The target is a PTS EIIA type-4 domain-containing protein from Erysipelotrichaceae, and the sequence used here may be a single domain of it.

Target sequence: MRKLVLFGEGNFGPALLESALIVGQHEADENTFALDGSNMIEFRRNFDSICNTVYNRDSLLLLCDISTSGIAREAWLVLEKRGLMNKALFVTGASVPTALAALVFKDLIDTDEELIKTLKAQSEQGLMFFEG

The starting design is a 75-residue minibinder: MTLEELFEKIEKVLKKFGAEEYIEEMRQKEDLDSDEMYLGLGAPLARLYHKTKDPEERREFKRVFRKVFDYFDSQ

Computed backbone of the complex, before any changes:
């Protein structure tokens, strides 16, 4: 099962999840987590706690604000320390379309290759430019 | 397979579980692009998948979703 974790600086993770659930009129399952990034020590502890629940057939789908954030770097370090990097799909620059697609497709699509294609397409469609 | 044939296949599954209203809503929307339709057809299957505790029903929803994936991947 994929464990979906949304995080970033400040309240990015919880706010992103809330917005995606409202926009999509969708519900989060028990394998969906949003972590506050306002306090690094609390973030690290909470993320590490989720990583501690990753077992044999589990994997992590991680949606974050930006690859260069301190919170994203900390998440990466926790994964590295626990030897979980090969069980994580790390998605940066996540938007509401990204999060909604993750909520919908995380358990319907078995391979990371197909999921990446889907998440990328949904994220790109969500960034539109209107002139006039 | 045509988009209408795909809708009919999904609608049969959704009717079995009392969720056909999601397809009717999709049929009423105009100007949806392929990515919007893909998400819209996936969402009700995801909801059913997460509500059920029956592994056979979960396999059925994933099998039906595979038809959705294949249709839009071929576009």
């Amino acid at each position: 099962m994929r464990k979906l974790v949304l995080f970033g600086e400040g309240n990015f993770g919880p706010a992103l999840l809330e917005s995606a659930l409202i926009v999509g009129q969708h519900e989060a399952d028990e394998n969906t987590f949003a972590l506050d990034g306002s306090n690094m020590i609390e973030f690290r502890r909470n993320f590490d706690s989720i990583c501690n629940t990753v077992y044999n057939r589990d994997s992590l789908l991680l949606l974050c604000d930006i690859s260069t954030s301190g919170i994203a770097r900390e998440a990466w370090l926790v994964l590295e320390k626990r030897g979980l990097m090969n069980k994580a799909l790390f998605v940066t620059g996540a938007s509401v379309p990204t999060a909604l697609a993750a909520l919908v497709f995380k358990d319907l699509i078995d391979t990371d290759e197909e999921l990446i294609k889907t998440l990328k397409a949904q994220s790109e469609q969500g960034l539109m430019f209107f002139e006039g | 397979m045509t988009l209408e044939e795909l809708f009919e296949k999904i609608e049969k599954v959704l009717k079995k579980f009392g969720a056909e209203e999601y397809i009717e809503e999709m049929r009423q929307k105009e100007d949806l692009d392929s990515d919007e339709m893909y998400l819209g057809l996936g969402a009700p299957l995801a909801r059913l998948y997460h509500k059920t505790k029956d592994p056979e029903e979960r396999r059925e929803f994933k099998r039906v979703f595979r038809k959705v994936f294949d249709y839009f991947d071929s576009q």

The site is mostly helical. On the target, L100, V104, F105, L108 and I109 form a hydrophobic patch, flanked by D107, D110, E114, K117, T118, Q122 and Q125 and by a loop carrying H26 and D29. The binder faces it with helices 3 and 4. Every structure and every effect on binding described here is predicted by computation, not measured.

Trial 1 makes K62I in the starting design, and predicted affinity is far lower. Binder K62, on helix 4, forms a salt bridge with target D110, whereas the isoleucine variant has no reliable bound pose. A short, branched hydrocarbon cannot pair with a carboxylate, so the lost charge is a plausible cause.

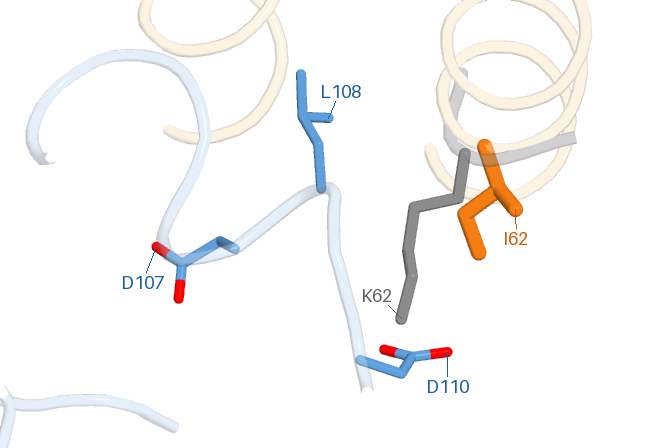
K62I, laid onto the earlier design's pose near target D107, L108 and D110, with the old side chain gray, the new one orange and target residues blue. In every panel, a dashed line is a polar contact in that particular model; the description keeps to bonds found in a majority of the models.

Trial 2, L39F+F69L, is predicted to be strongly deleterious. Binder L39 on helix 3 rests against target L100, V104 and F105, and binder F69 on helix 4 lies against target E114. With one side chain enlarged and the other shrunk, the binder cannot be placed with confidence. This trial alone does not say which change matters.

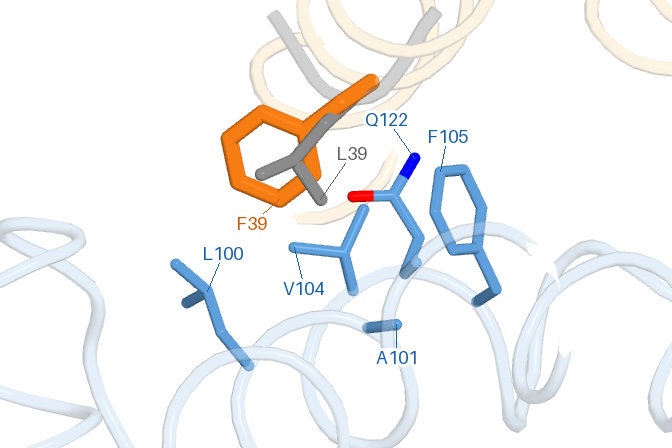
L39F, with target L100, A101, V104, F105 and Q122.

In trial 3, R47T is far inferior by the score. From helix 3, binder R47 hydrogen bonds to the backbone of target G24 and Q25 and leans on H26. Threonine is probably too short to reach that loop and is also less suited to a helix. No dependable pose emerges.

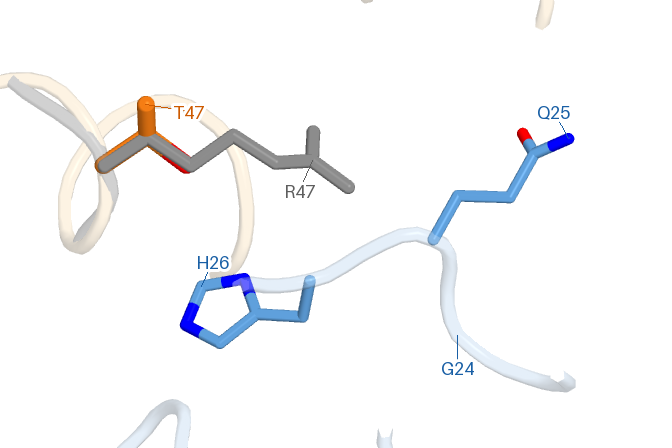
R47T, with target G24, Q25 and H26.

Trial 4 tests D33Q+K62N, and predicted affinity falls sharply. Binder D33, in a loop, hydrogen bonds to target Q125, while K62 pairs with target D110. The variant's placement is uncertain and the two effects cannot be separated, although losing the lysine's charge again coincides with losing the pose.

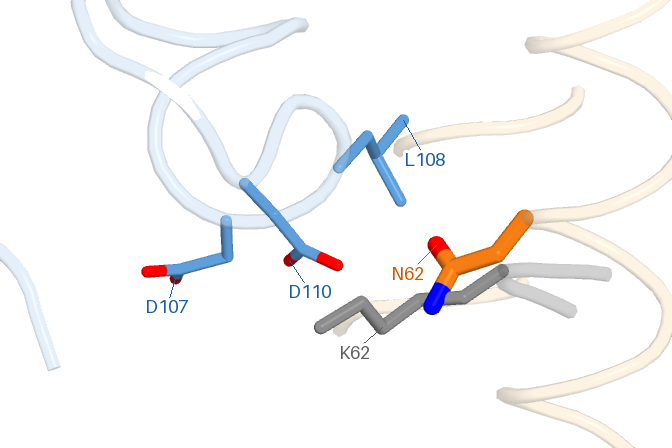
K62N, with target D107, L108 and D110.

Trial 5, A46S, is predicted to be strongly beneficial. Binder A46 on helix 3 sits against target V104. Serine keeps that contact and adds a hydrogen bond to the V104 backbone. The likely advantage is a hydroxyl that finds a polar partner while adding very little bulk. A46S is carried forward as the best design so far.

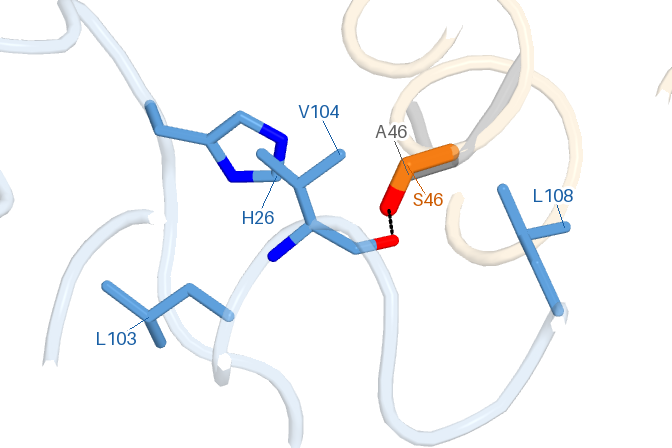
A46S, with target H26, L103, V104 and L108.

Trial 6 adds F69Y, which is predicted to be neutral. Tyrosine lies against target E114 just as phenylalanine does, and its hydroxyl picks up no hydrogen bond to the target. Either ring appears to serve, and the best design so far keeps F69.

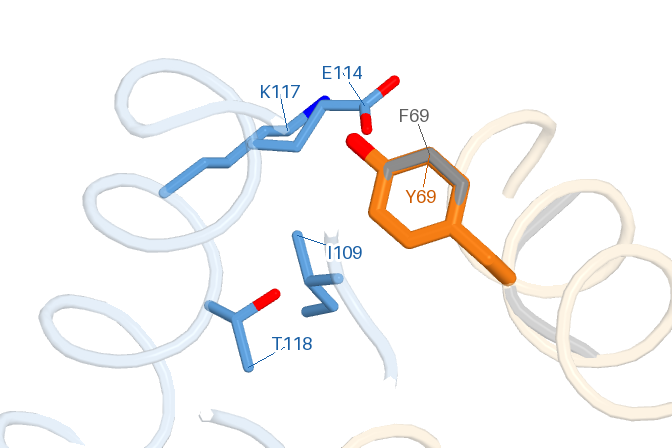
F69Y, with target I109, E114, K117 and T118.

With D33L+S46W in trial 7, predicted affinity is much lower. Leucine cannot make the hydrogen bond from binder D33 to target Q125, and tryptophan replaces the small serine bonded to the backbone of target V104. No convincing complex results. Crowding by the indole ring is a reasonable guess, but neither substitution is tested alone.

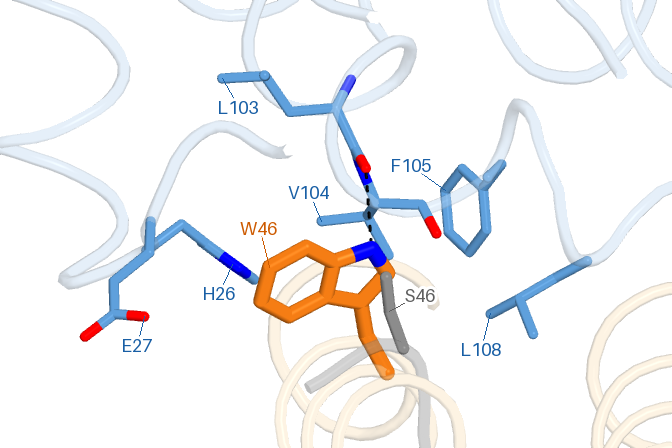
S46W, with target H26, E27, L103, V104, F105 and L108.

Trial 8, G42D+Y49E, is predicted to be very harmful. Binder G42 on helix 3 only grazes target V104, F105 and L108, and Y49 on the same helix covers target D107 and L108. The variant has no trustworthy pose. Either change could be responsible, since one puts a carboxylate over hydrophobic residues and the other trades an aromatic ring for a negative charge beside an aspartate.

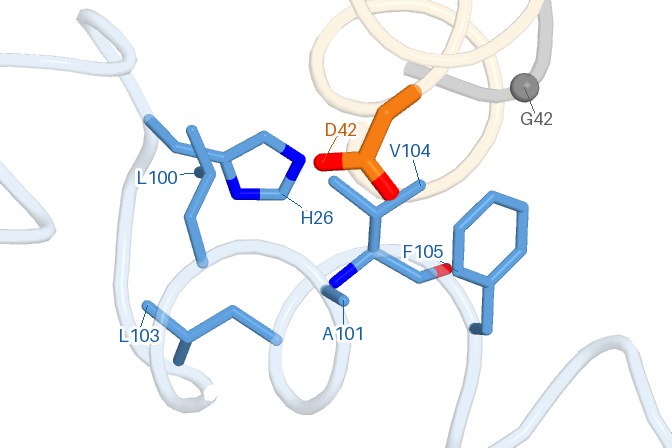
G42D, laid onto the earlier design's pose, with target H26, L100, A101, L103, V104 and F105.

In trial 9, D73L is inferior by the score. Binder D73 on helix 4 forms a salt bridge with target K117. Leucine instead packs against K117 and T118, with a backbone hydrogen bond to K117. The new contacts apparently do not make up for the charge pair.

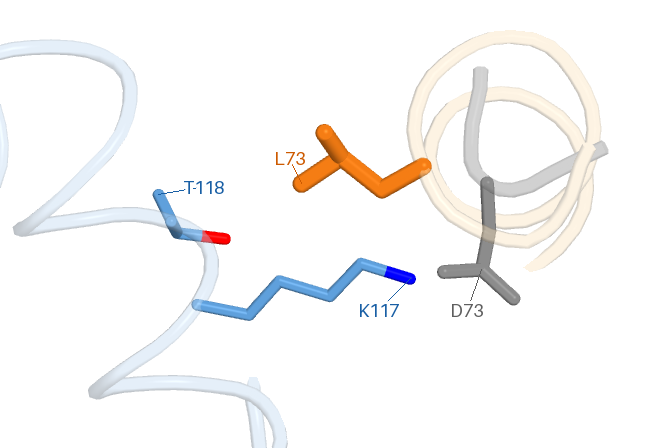
D73L, with target K117 and T118.

Trial 10, K62H+R66S, is predicted to be severely deleterious. In the best design so far, binder K62 touches target L108 and pairs with D110, and binder R66, a turn further along helix 4, pairs with target E114. Histidine is shorter and mostly uncharged, and serine is shorter still. The binder no longer settles into a credible pose, plausibly because it has lost its complement to this acidic stretch, though the share of each substitution is unknown.

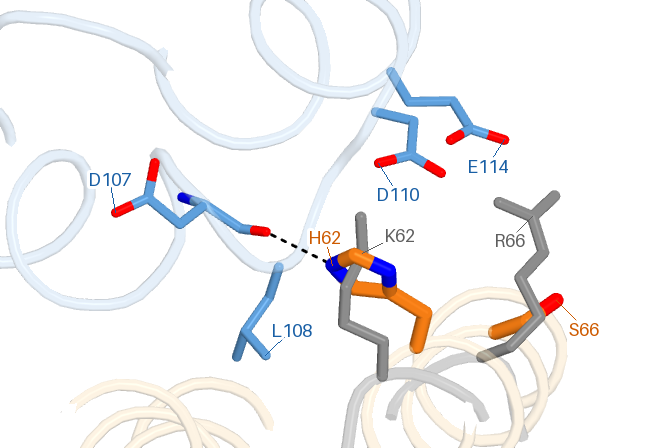
K62H+R66S, with target D107, L108, D110 and E114.

For H50Y in trial 11, predicted affinity is lower. Binder H50 on helix 3 hydrogen bonds to target D29 and D107 and rests on D29. Tyrosine packs against target H26, D29 and D107 and hydrogen bonds to K106 and D107, while binder S46 gains a hydrogen bond to target H26. The contact is broader, but the hydrogen bond to D29 is gone. Histidine's ability to bridge the aspartates may matter more than extra surface.

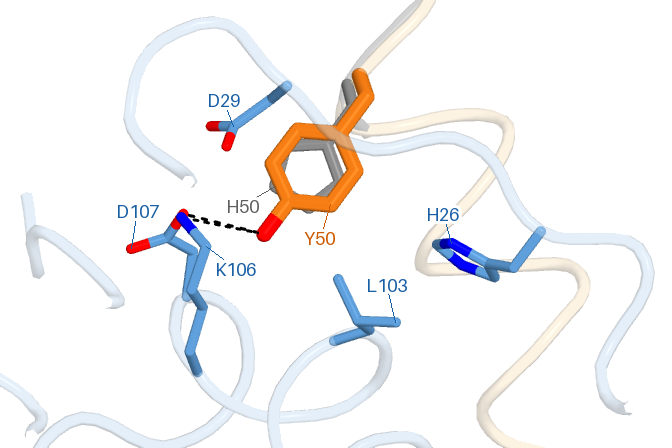
H50Y, with target H26, D29, L103, K106 and D107.

Trial 12 tries L39F alone, and it is predicted to be harmless. Phenylalanine keeps leucine's contacts with target L100, V104 and F105 and also reaches Q122. The patch seems to accept either hydrophobic side chain, and L39 stays. This casts suspicion on F69L in trial 2, although that design lacked S46, so the comparison is imperfect.

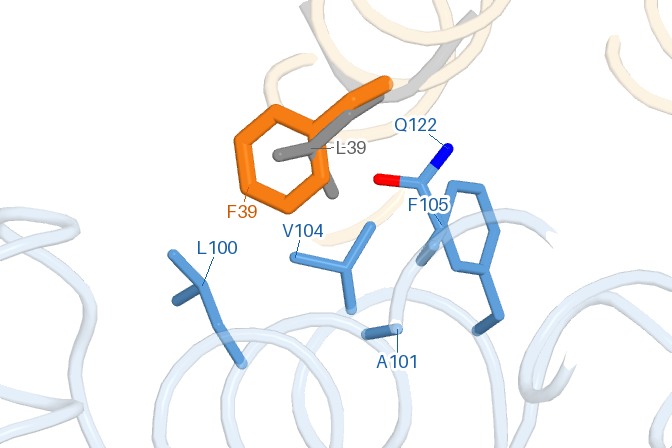
L39F, with target L100, A101, V104, F105 and Q122.

Trial 13, D35G, leaves predicted affinity about the same. Binder D35 on helix 3 makes a backbone hydrogen bond to target Q122 and rests against Q125. Glycine makes backbone hydrogen bonds to both. Binder L39 also gains contact with target A101 and Q122, and binder F69 with target I109. The main chain and the slightly broader packing may offset the missing side chain, and D35G is not kept.

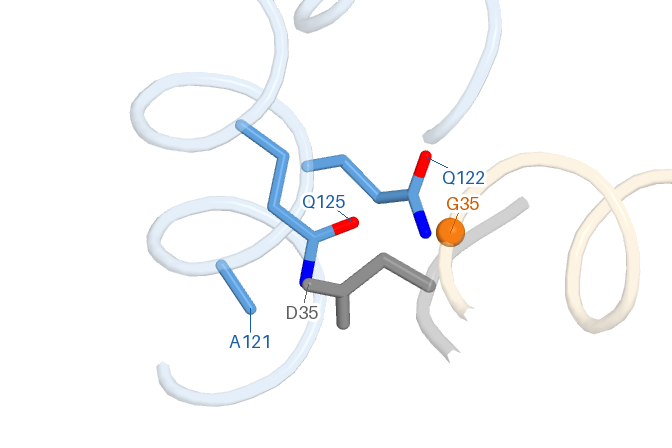
D35G, with target A121, Q122 and Q125.

In trial 14, E25D+F69Y is superior by the score. Binder position 25, on helix 2, has no lasting contact with the target as either glutamate or aspartate. Y69 lies against target E114 as F69 does, and binder R47 loses its hydrogen bond to the backbone of target Q25. These contacts do not explain the gain. Since F69Y alone is neutral, the benefit presumably comes from E25D or from the combination. Both substitutions join A46S in the best design so far.

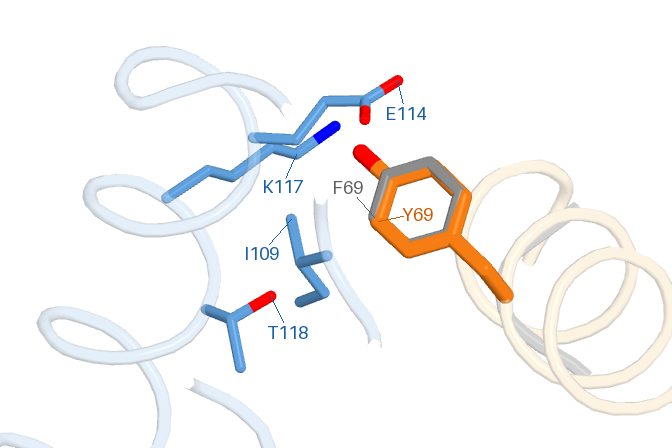
F69Y, with target I109, E114, K117 and T118.

Trial 15, K9A+D35H, is predicted to be harmful. Binder position 9, on helix 1, makes no persistent target contact before or after. H35 keeps the backbone hydrogen bond to target Q122 and the contact with Q125, and also touches A121. Binder R47 regains its bond to the backbone of target Q25. Nothing in these contacts accounts for the decline.

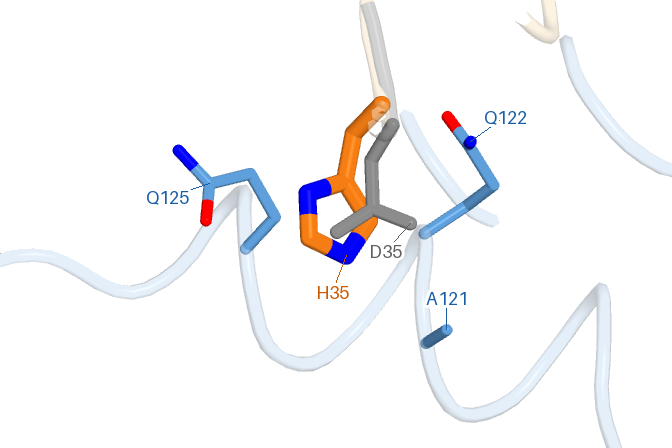
D35H, with target A121, Q122 and Q125.

Trial 16 makes A19T+D35H, and predicted affinity is lower. Binder position 19, on helix 2, stays out of regular contact with the target, and H35 meets target Q122 and Q125 as aspartate does. Histidine is common to this trial and the previous one, which suggests that it suits position 35 poorly. It is never tested alone, however, and the contacts show no cause.

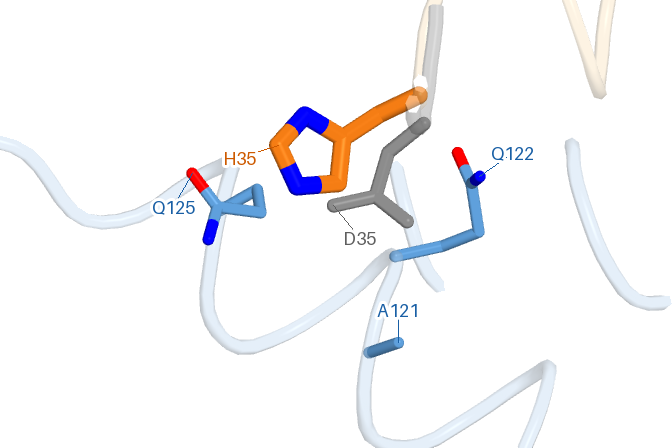
D35H, with target A121, Q122 and Q125.

Trial 17, A19V+D35P, is far inferior by the score. Binder V19 makes no stable target contact, P35 retains the interactions with target Q122 and Q125, and binder S46 gains contact with target L108. The interface offers no explanation. Proline restricts the backbone and valine favors helices less than alanine does, so either might disturb the binder's own structure.

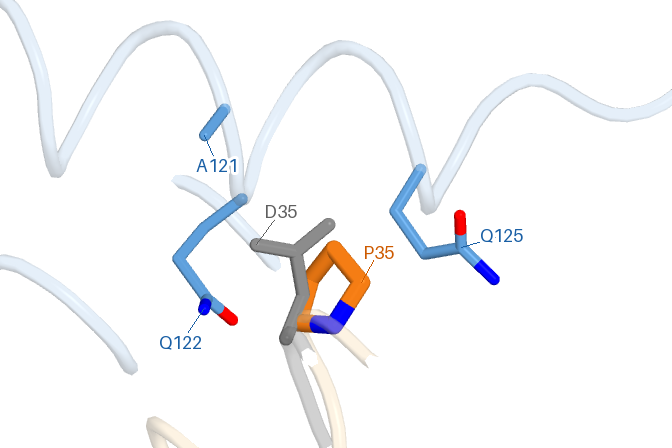
D35P, with target A121, Q122 and Q125.

The best design overall is that of trial 14, which carries E25D+A46S+F69Y. It is far superior to the start by the score, and its interface is modelled with confidence.

Final sequence: MTLEELFEKIEKVLKKFGAEEYIEDMRQKEDLDSDEMYLGLGAPLSRLYHKTKDPEERREFKRVFRKVYDYFDSQ

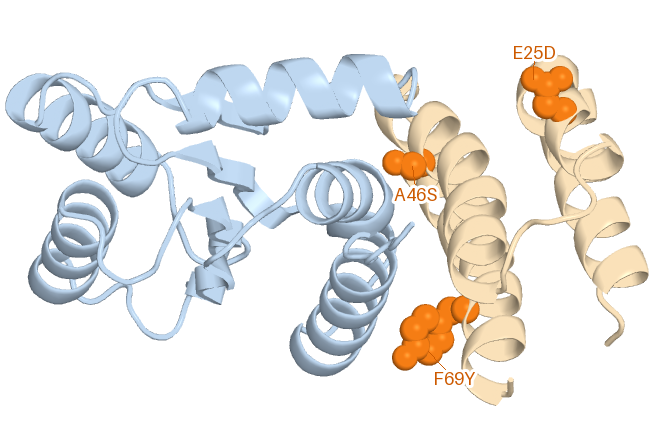
The whole final complex, with the target pale blue, the binder pale orange and the side chains that differ from the start as orange spheres.

For this target, the predictions favor a hydrophobic center with well-matched polar partners around it. Binder Y38, L39, A43, Y49 and F65 cover the patch formed by target L100, V104, F105, L108 and I109. Of these, only position 39 is varied alone, and it accepts leucine or phenylalanine. The clearest predicted gain comes from serine at binder position 46, small enough to sit against target V104 and able to hydrogen bond to its backbone.

Around that center, the predictions favor binder K62 opposite target D110, D73 opposite K117, H50 between D29 and D107, and the long R47 beside H26. Replacing any of these alone lowers predicted affinity, even where the replacement adds packing. Binder R66 opposite target E114 fits the same pattern, though it is changed only alongside K62. Binder position 69 takes phenylalanine or tyrosine, and position 35 takes aspartate or glycine.

The main thing to avoid is trading a salt bridge for hydrophobic contact. On the weaker evidence of paired substitutions, the predictions also disfavor a bulky side chain at binder position 46, acids at 42 and 49, leucine at 69, and histidine or proline at 35.